Engineer: The target is a DUF4880 domain-containing protein from Burkholderiales: MTQEQDDPIWSTAWQWVQREYDHESFDARARAEMTAWLLADPLHRKAYDRAARLWLLAGLVPPAATE

The starting binder is a nanobody, numbered sequentially along its chain: DVQLVESGGGLVQPGGSLRLSCAYSGSGSTLARMDWYRQAPGKERELVAGIMPRLRPSADSTNYADSVKGRFTISRDSAKNTVYLQMNSLKPEDTAVYYCNARVVANRELYDYWGQGTQVTVSS

Predicted starting complex, target first:
């Protein structure tokens, strides 16, 4: 099953994580904008924290990299 | 649900080229990472190349196994949700079944999906 989720808070959080990781283009204005968004709603912070963790996990080790 | 469709394998002579494709589909999910693996007869499955999409394709993060560096290039077409593996200067030791693996985010969770594999044979 499963339902695919259309979730604008999640989509925004995921985009912020991606932008933040792109160090060359993530300037002080972008960080201020992200911070304001995070502070606007506790649900925004929860989504961001989850997205950041999933981003890190996806980048660590591919699932079948070893024997 | 996510589906992966691999294509582009075949028989080629040493020094030749092939381009593998892995088409990703899945409404409401986001591709976090795509990797190509290969498994030659009698050997363990090994990572060949990986790509982590960024907001701009020019900023995509890529990685390669030492044995293919300089010969293989992983890339993507975000408009088509497709990841490519361009294989140049192929050698007999590149003969293997090539698999794509996708890590996707759906429902705020991370899932792994595997393709069925496509055969690449490099033989004179």
């Amino acid at each position: 099953m499963t339902q695919e989720q259309d979730d604008p808070i999640w989509s925004t959080a995921w985009q912020w994580v991606q932008r933040e990781y792109d160090h060359e283009s993530f300037d002080a204005r972008a960080r201020a904008e992200m911070t304001a968004w995070l502070l606007a709603d506790p649900l925004h912070r929860k989504a961001y924290d989850r997205a950041a963790r999933l981003w890190l996990l996806a980048g660590l080790v591919p699932p079948a990299a070893t024997e | 649900d996510v589906q992966l469709v691999e294509s582009g394998g075949g028989l080629v002579q040493p020094g030749g080229s092939l381009r593998l494709s892995c088409a990703y589909s899945g409404s409401g999910s986001t591709l976090a990472r795509m990797d190509w693996y290969r498994q030659a007869p009698g050997k363990e499955r090994e990572l060949v190349a990986g790509i982590m999409p960024r907001l701009r394709p020019s900023a995509d993060s890529t990685n390669y196994a030492d044995s293919v560096k300089g010969r293989f290039t992983i890339s993507r077409d975000s408009a088509k949700n497709t990841v490519y593996l361009q294989m140049n200067s192929l050698k007999p030791e590149d003969t293997a079944v090539y698999y794509c693996n996708a890590r996707v985010v759906a429902n705020r969770e991370l899932y792994d999906y595997w393709g069925q594999g496509t055969q690449v044979t490099v033989s004179s």

How does it sit?

Analyst: All structures and binding outcomes here are computed, not measured. CDR1 touches target W14, and CDR2 covers the target's Q18 to D22 and W55. CDR3 reaches target D7, W10 and the helix from R50 to A58, while the framework meets the tail around target P62.

Engineer: Take A106S/E109N in CDR3. A106 has no steady contact, and E109 grazes target R50 and L54. Does this loosen the hold?

Analyst: No, the predicted hold is firmer, making this the current lead. N109 hydrogen-bonds to target R50 and S106 brushes target E4. The new bond may help, but the mutations aren't separated.

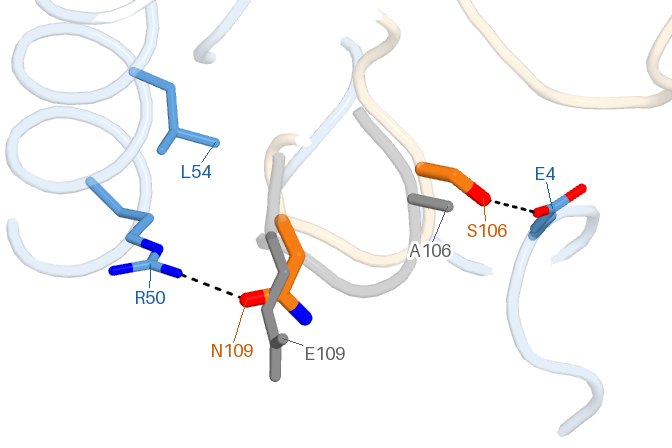
E109N and A106S near target E4, R50 and L54, with old side chains gray, new ones orange and target residues blue. Throughout, dashed lines are the polar contacts of just the one model drawn; only those that persist from model to model count as bonds in the text.

Engineer: What would you expect from T30R/R54N/N109E? T30 in CDR1 skims target W14, R54 in CDR2 rests on target Y21, and N109 has that hydrogen bond.

Analyst: Expect stronger binding, so all three carry forward. R30 hydrogen-bonds to target S11 and lies against W14, N54 bonds to the backbone of target Q18, and the restored E109 forms a salt bridge with target R50. Any of these could contribute.

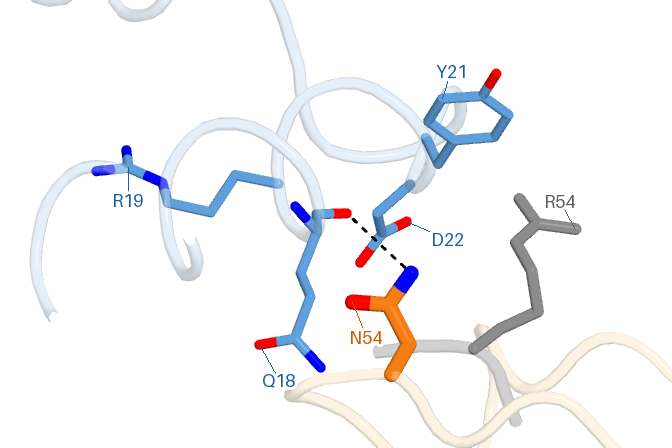
R54N beside target Q18, R19, Y21 and D22.

Engineer: In CDR2, P53 makes a backbone hydrogen bond to target Q18, and R56 forms salt bridges with target D22 and E24. Does P53I/R56K outperform the current lead?

Analyst: Yes, in the prediction, and it takes over. I53 keeps the backbone bond, K56 has no steady partner, and binder S61 now meets target Y21. The contacts don't readily explain the gain.

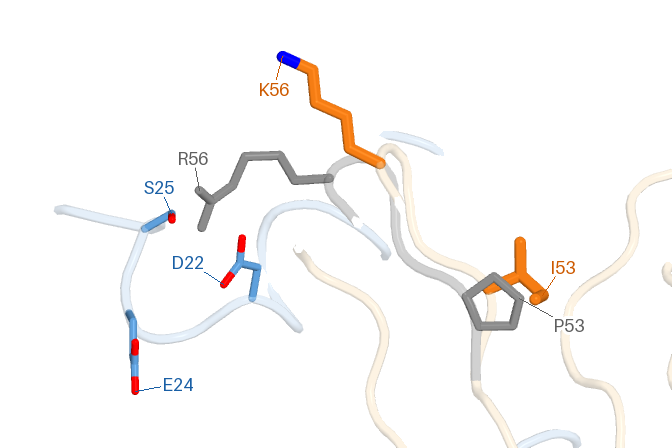
P53I and R56K with target D22, E24 and S25.

Engineer: Would R30L/L55Y/E109G help or hurt? R30 touches target E4, S11 and W14, L55 in CDR2 contacts target Q15, Q18 and R19, and E109 pairs with target R50.

Analyst: It's predicted to hurt badly. Y55 hydrogen-bonds to target D22, but L30 and G109 hardly reach the target. The pose shifts, and binder R108 loses its salt bridge to target D7. Giving up two polar anchors together may be the cost.

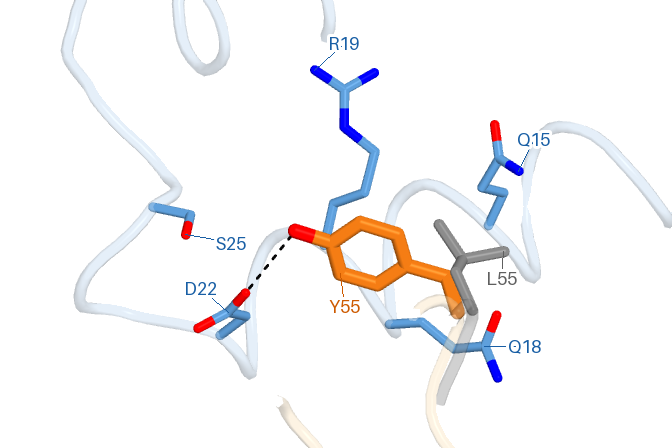
L55Y among target Q15, Q18, R19 and D22.

Engineer: Will L55Y/D112G engage the target more strongly? L55 sits as before, and D112 in CDR3 has no steady contact.

Analyst: No, about as strongly in the model, so the current lead stays. Y55 trades target Q15 for packing and a hydrogen bond with D22, perhaps an even exchange, while G112 stays unengaged. Tyrosine alone probably didn't cause the previous drop.

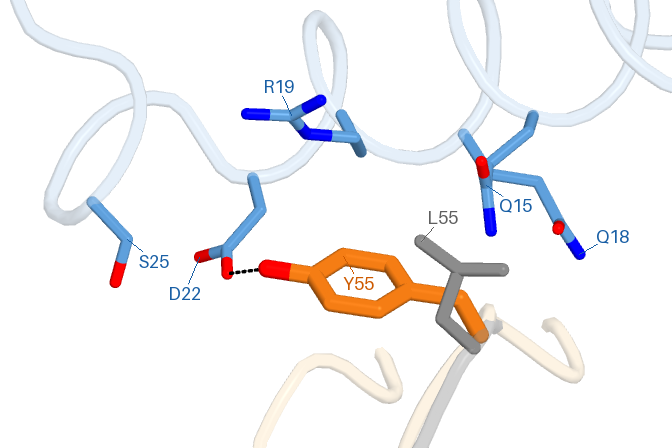
L55Y with target Q18, R19, D22 and S25.

Engineer: I53 has its backbone bond to target Q18, and L110 in CDR3 lies against target L57 and A58. Does I53F/L110F weaken the hold?

Analyst: Yes, the predicted hold is far weaker, and no reliable pose emerges. An aromatic ring may be too bulky at either position.

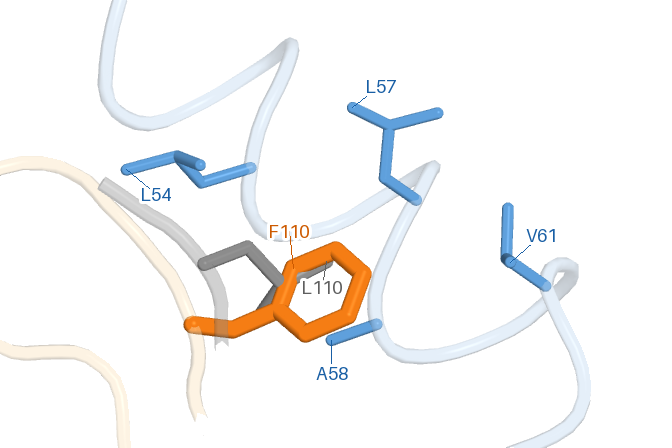
L110F near target L54, L57, A58 and V61.

Engineer: What about R103F/R108G in CDR3? R103 hydrogen-bonds to the backbone of target A58 and L60. R108 pairs with target D7, rests on W10 and makes a backbone bond to R50.

Analyst: Expect much weaker binding, with no trustworthy placement. Neither replacement side chain can donate hydrogen bonds or pair with an acid, which plausibly leaves CDR3 unanchored.

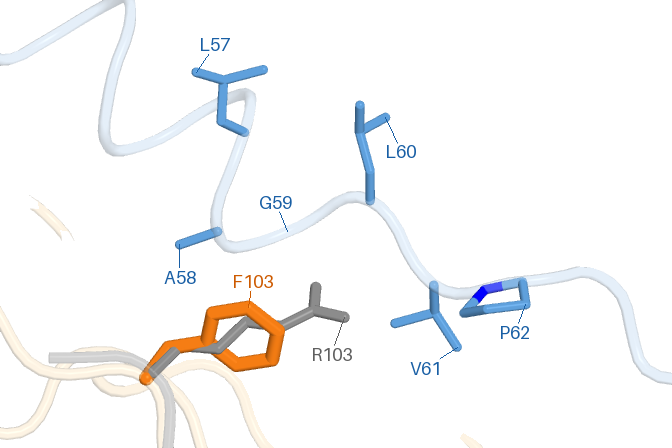
R103F laid onto the earlier design's pose, beside target A58, L60, V61 and P62.

Engineer: Does S29Y/L55Y/E109K beat the current lead? S29 in CDR1 brushes target E4, L55 contacts target Q15, Q18 and R19, and E109 pairs with target R50.

Analyst: No, they're predicted to perform alike, so nothing is kept. Y29 finds no steady partner, Y55 bonds to target D22, and K109 only grazes target R50 and L54. The R50 salt bridge looks dispensable here, though a new one between binder K56 and target D22 may compensate.

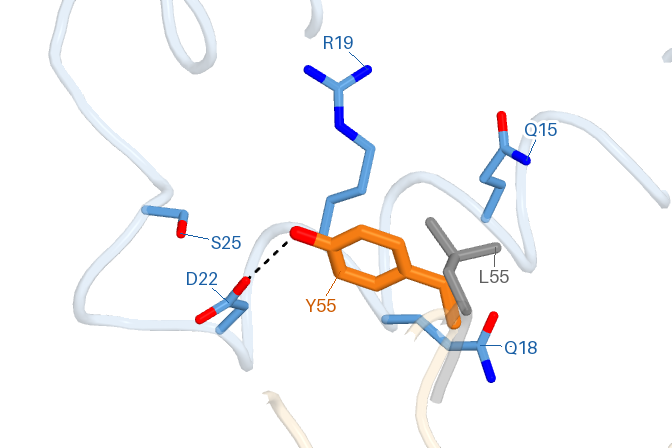
L55Y facing target Q15, R19 and D22.

Engineer: Would A32P/L55Y/D112G help or hurt? A32 in CDR1 touches target W14, L55 has those same contacts, and D112 has no steady ones.

Analyst: Help, by the prediction, and this becomes the current lead. P32 nestles against target W14, W55 and A58, Y55 bonds to target D22, and G112 remains free. Since L55Y/D112G alone was neutral, proline is the likely difference. Its ring may fill that hydrophobic patch and stiffen the loop.

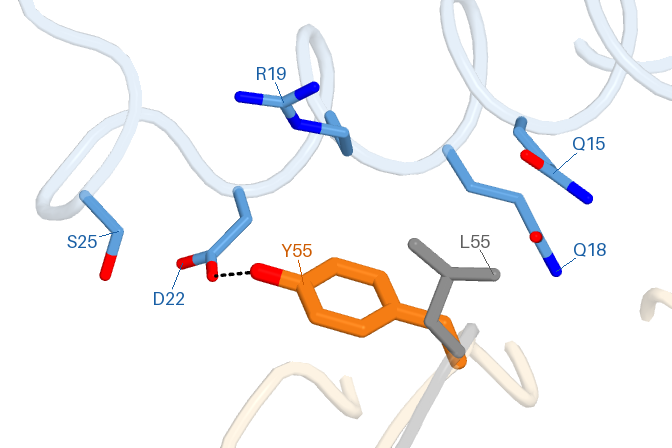
L55Y alongside target Q18, R19 and D22.

Engineer: Will Y55K/E109W bind more strongly? Y55 contacts target Q18, R19 and D22, and E109 pairs with target R50.

Analyst: No, far less strongly in the model, which finds no convincing pose. Lysine may be repelled by target R19, or tryptophan may crowd position 109. Losing the salt bridge alone seems insufficient, since K109 was tolerated.

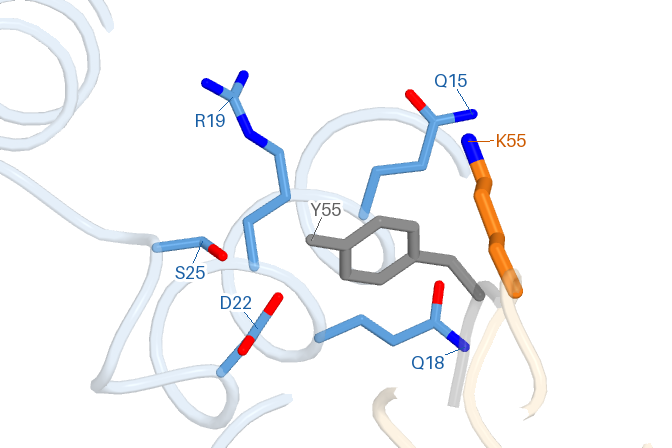
Y55K laid onto the earlier design's pose, near target Q18, R19 and D22.

Engineer: R30 bonds to target S11 and lies on W14, while N101 in CDR3 has no steady contact. Does R30Y/N101Y reduce the hold?

Analyst: No, the predicted hold is about the same, and the current lead stands. Y30 spreads across target E4, Q5, W10 and W14, possibly replacing the hydrogen bond with broader packing. Y101 stays unengaged.

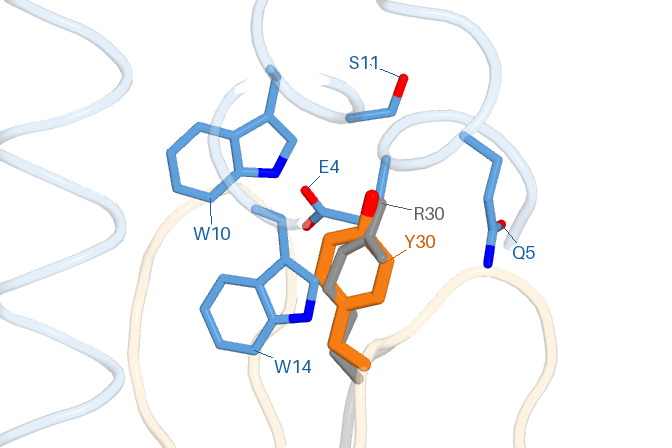
R30Y with target E4, Q5, W10 and W14.

Engineer: And R30W/N54I? R30 sits as before, and N54 bonds to the backbone of target Q18 while touching W55.

Analyst: Expect weaker binding. W30 contacts target E4, W10, S11 and W14, and I54 contacts target Q18, D22 and W55. With an aromatic already tolerated at 30, I suspect isoleucine's inability to make the asparagine's hydrogen bond, though neither mutation is isolated.

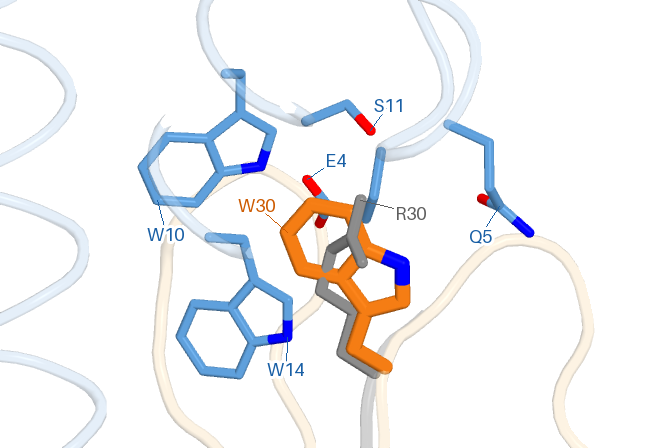
R30W against target E4, W10, S11 and W14.

Engineer: Does N54Y/Y55S outperform the current lead? N54 holds target Q18's backbone, and Y55 covers target Q18, R19 and D22.

Analyst: No, it's predicted to underperform by a wide margin. Y54 contacts target Y21, D22 and W55 without the backbone bond, and S55 scarcely reaches target Q18. Binder M52 and S61 both lose target Y21, suggesting a loosened CDR2.

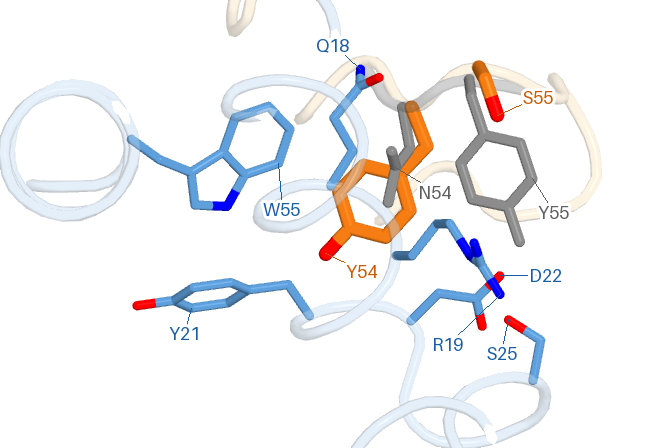
N54Y and Y55S near target Q18, Y21, D22 and W55.

Engineer: Would A59R/R108E help or hurt? A59 in CDR2 touches target D22, and R108 engages target D7, W10 and R50.

Analyst: Hurt, according to the prediction. R59 gains a salt bridge with target D22. E108 keeps target W10 and the backbone bond to R50, but loses the D7 pairing. Putting an acid near target D7 probably outweighs the gain.

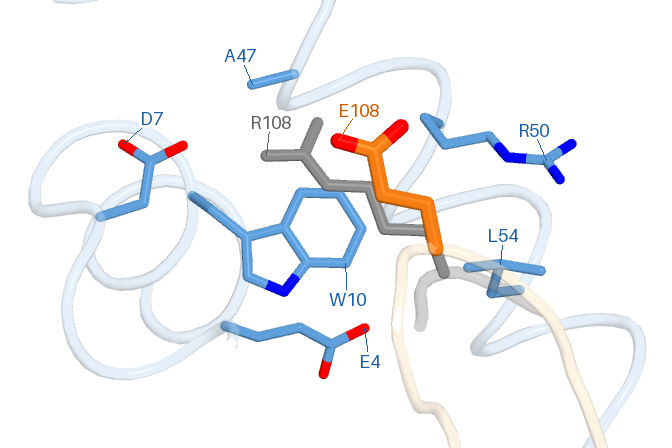
R108E beside target E4, D7, W10 and R50.

Engineer: Will D35M/L110E engage more strongly? D35 in CDR1 skims target P62, and L110 rests on target L57 and A58.

Analyst: No, predicted binding is far weaker, with no dependable pose. Burying a charge against those nonpolar residues is a plausible cause, though M35 could share the blame.

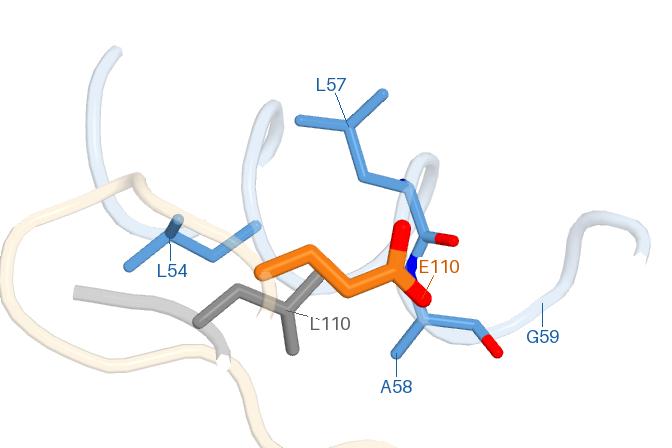
L110E laid onto the earlier design's pose, near target L54, L57 and A58.

Engineer: Does N54R/R103W loosen the hold? N54 contacts target Q18 and W55, and R103 bonds to the backbone of target A58 and L60 and touches P62.

Analyst: Yes, the predicted hold is greatly reduced. R54 makes a backbone bond to target Q18 and rests on Y21. W103 touches only target V61, and binder R33 and Y37 lose their contacts. Earlier leads carried R54, so losing R103 seems the larger problem.

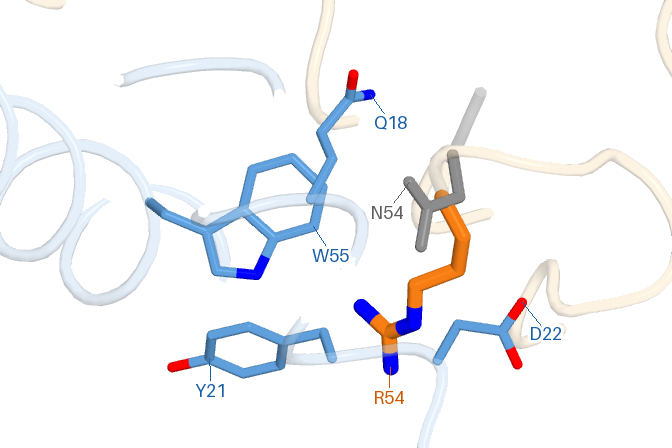
N54R with target Q18, Y21, D22 and W55.

Engineer: Which design comes out best?

Analyst: The A32P/L55Y/D112G variant, which accumulates T30R/A32P/P53I/R54N/L55Y/R56K/A106S/D112G. Its interface is confidently modelled and its predicted binding is far better than the start's: DVQLVESGGGLVQPGGSLRLSCAYSGSGSRLPRMDWYRQAPGKERELVAGIMINYKPSADSTNYADSVKGRFTISRDSAKNTVYLQMNSLKPEDTAVYYCNARVVSNRELYGYWGQGTQVTVSS

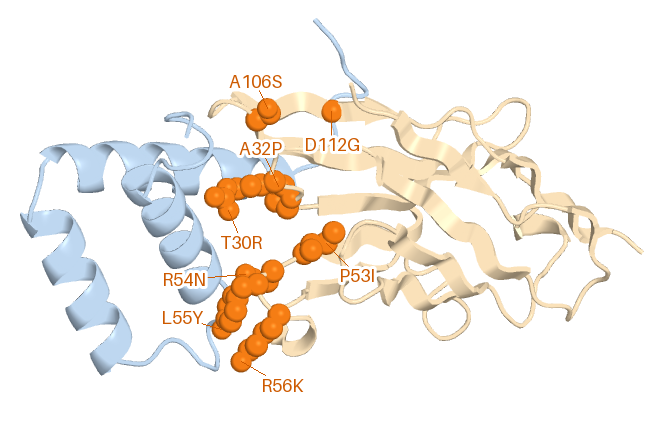
The final complex, target pale blue and binder pale orange, with side chains that differ from the start as orange spheres.

Engineer: So what does this target want?

Analyst: The predictions favor a hydrophobic center ringed by polar anchors. Binder P32 fits against target W14, W55 and A58, the best isolated gain, with M52, V105 and L110 packing around that patch. R103 holds the backbone of target A58 and L60, R108 pairs with target D7, and N54 bonds to target Q18's backbone. Binder position 30 suits arginine or tyrosine, 55 suits leucine or tyrosine, and 109 accepts several polar side chains.

They disfavor aromatics at 103, glycine or an acid at 108, a ring or an acid at 110, isoleucine or tyrosine at 54, serine or lysine at 55, and glycine or tryptophan at 109. These warnings all come from combined mutations, so each is an inference.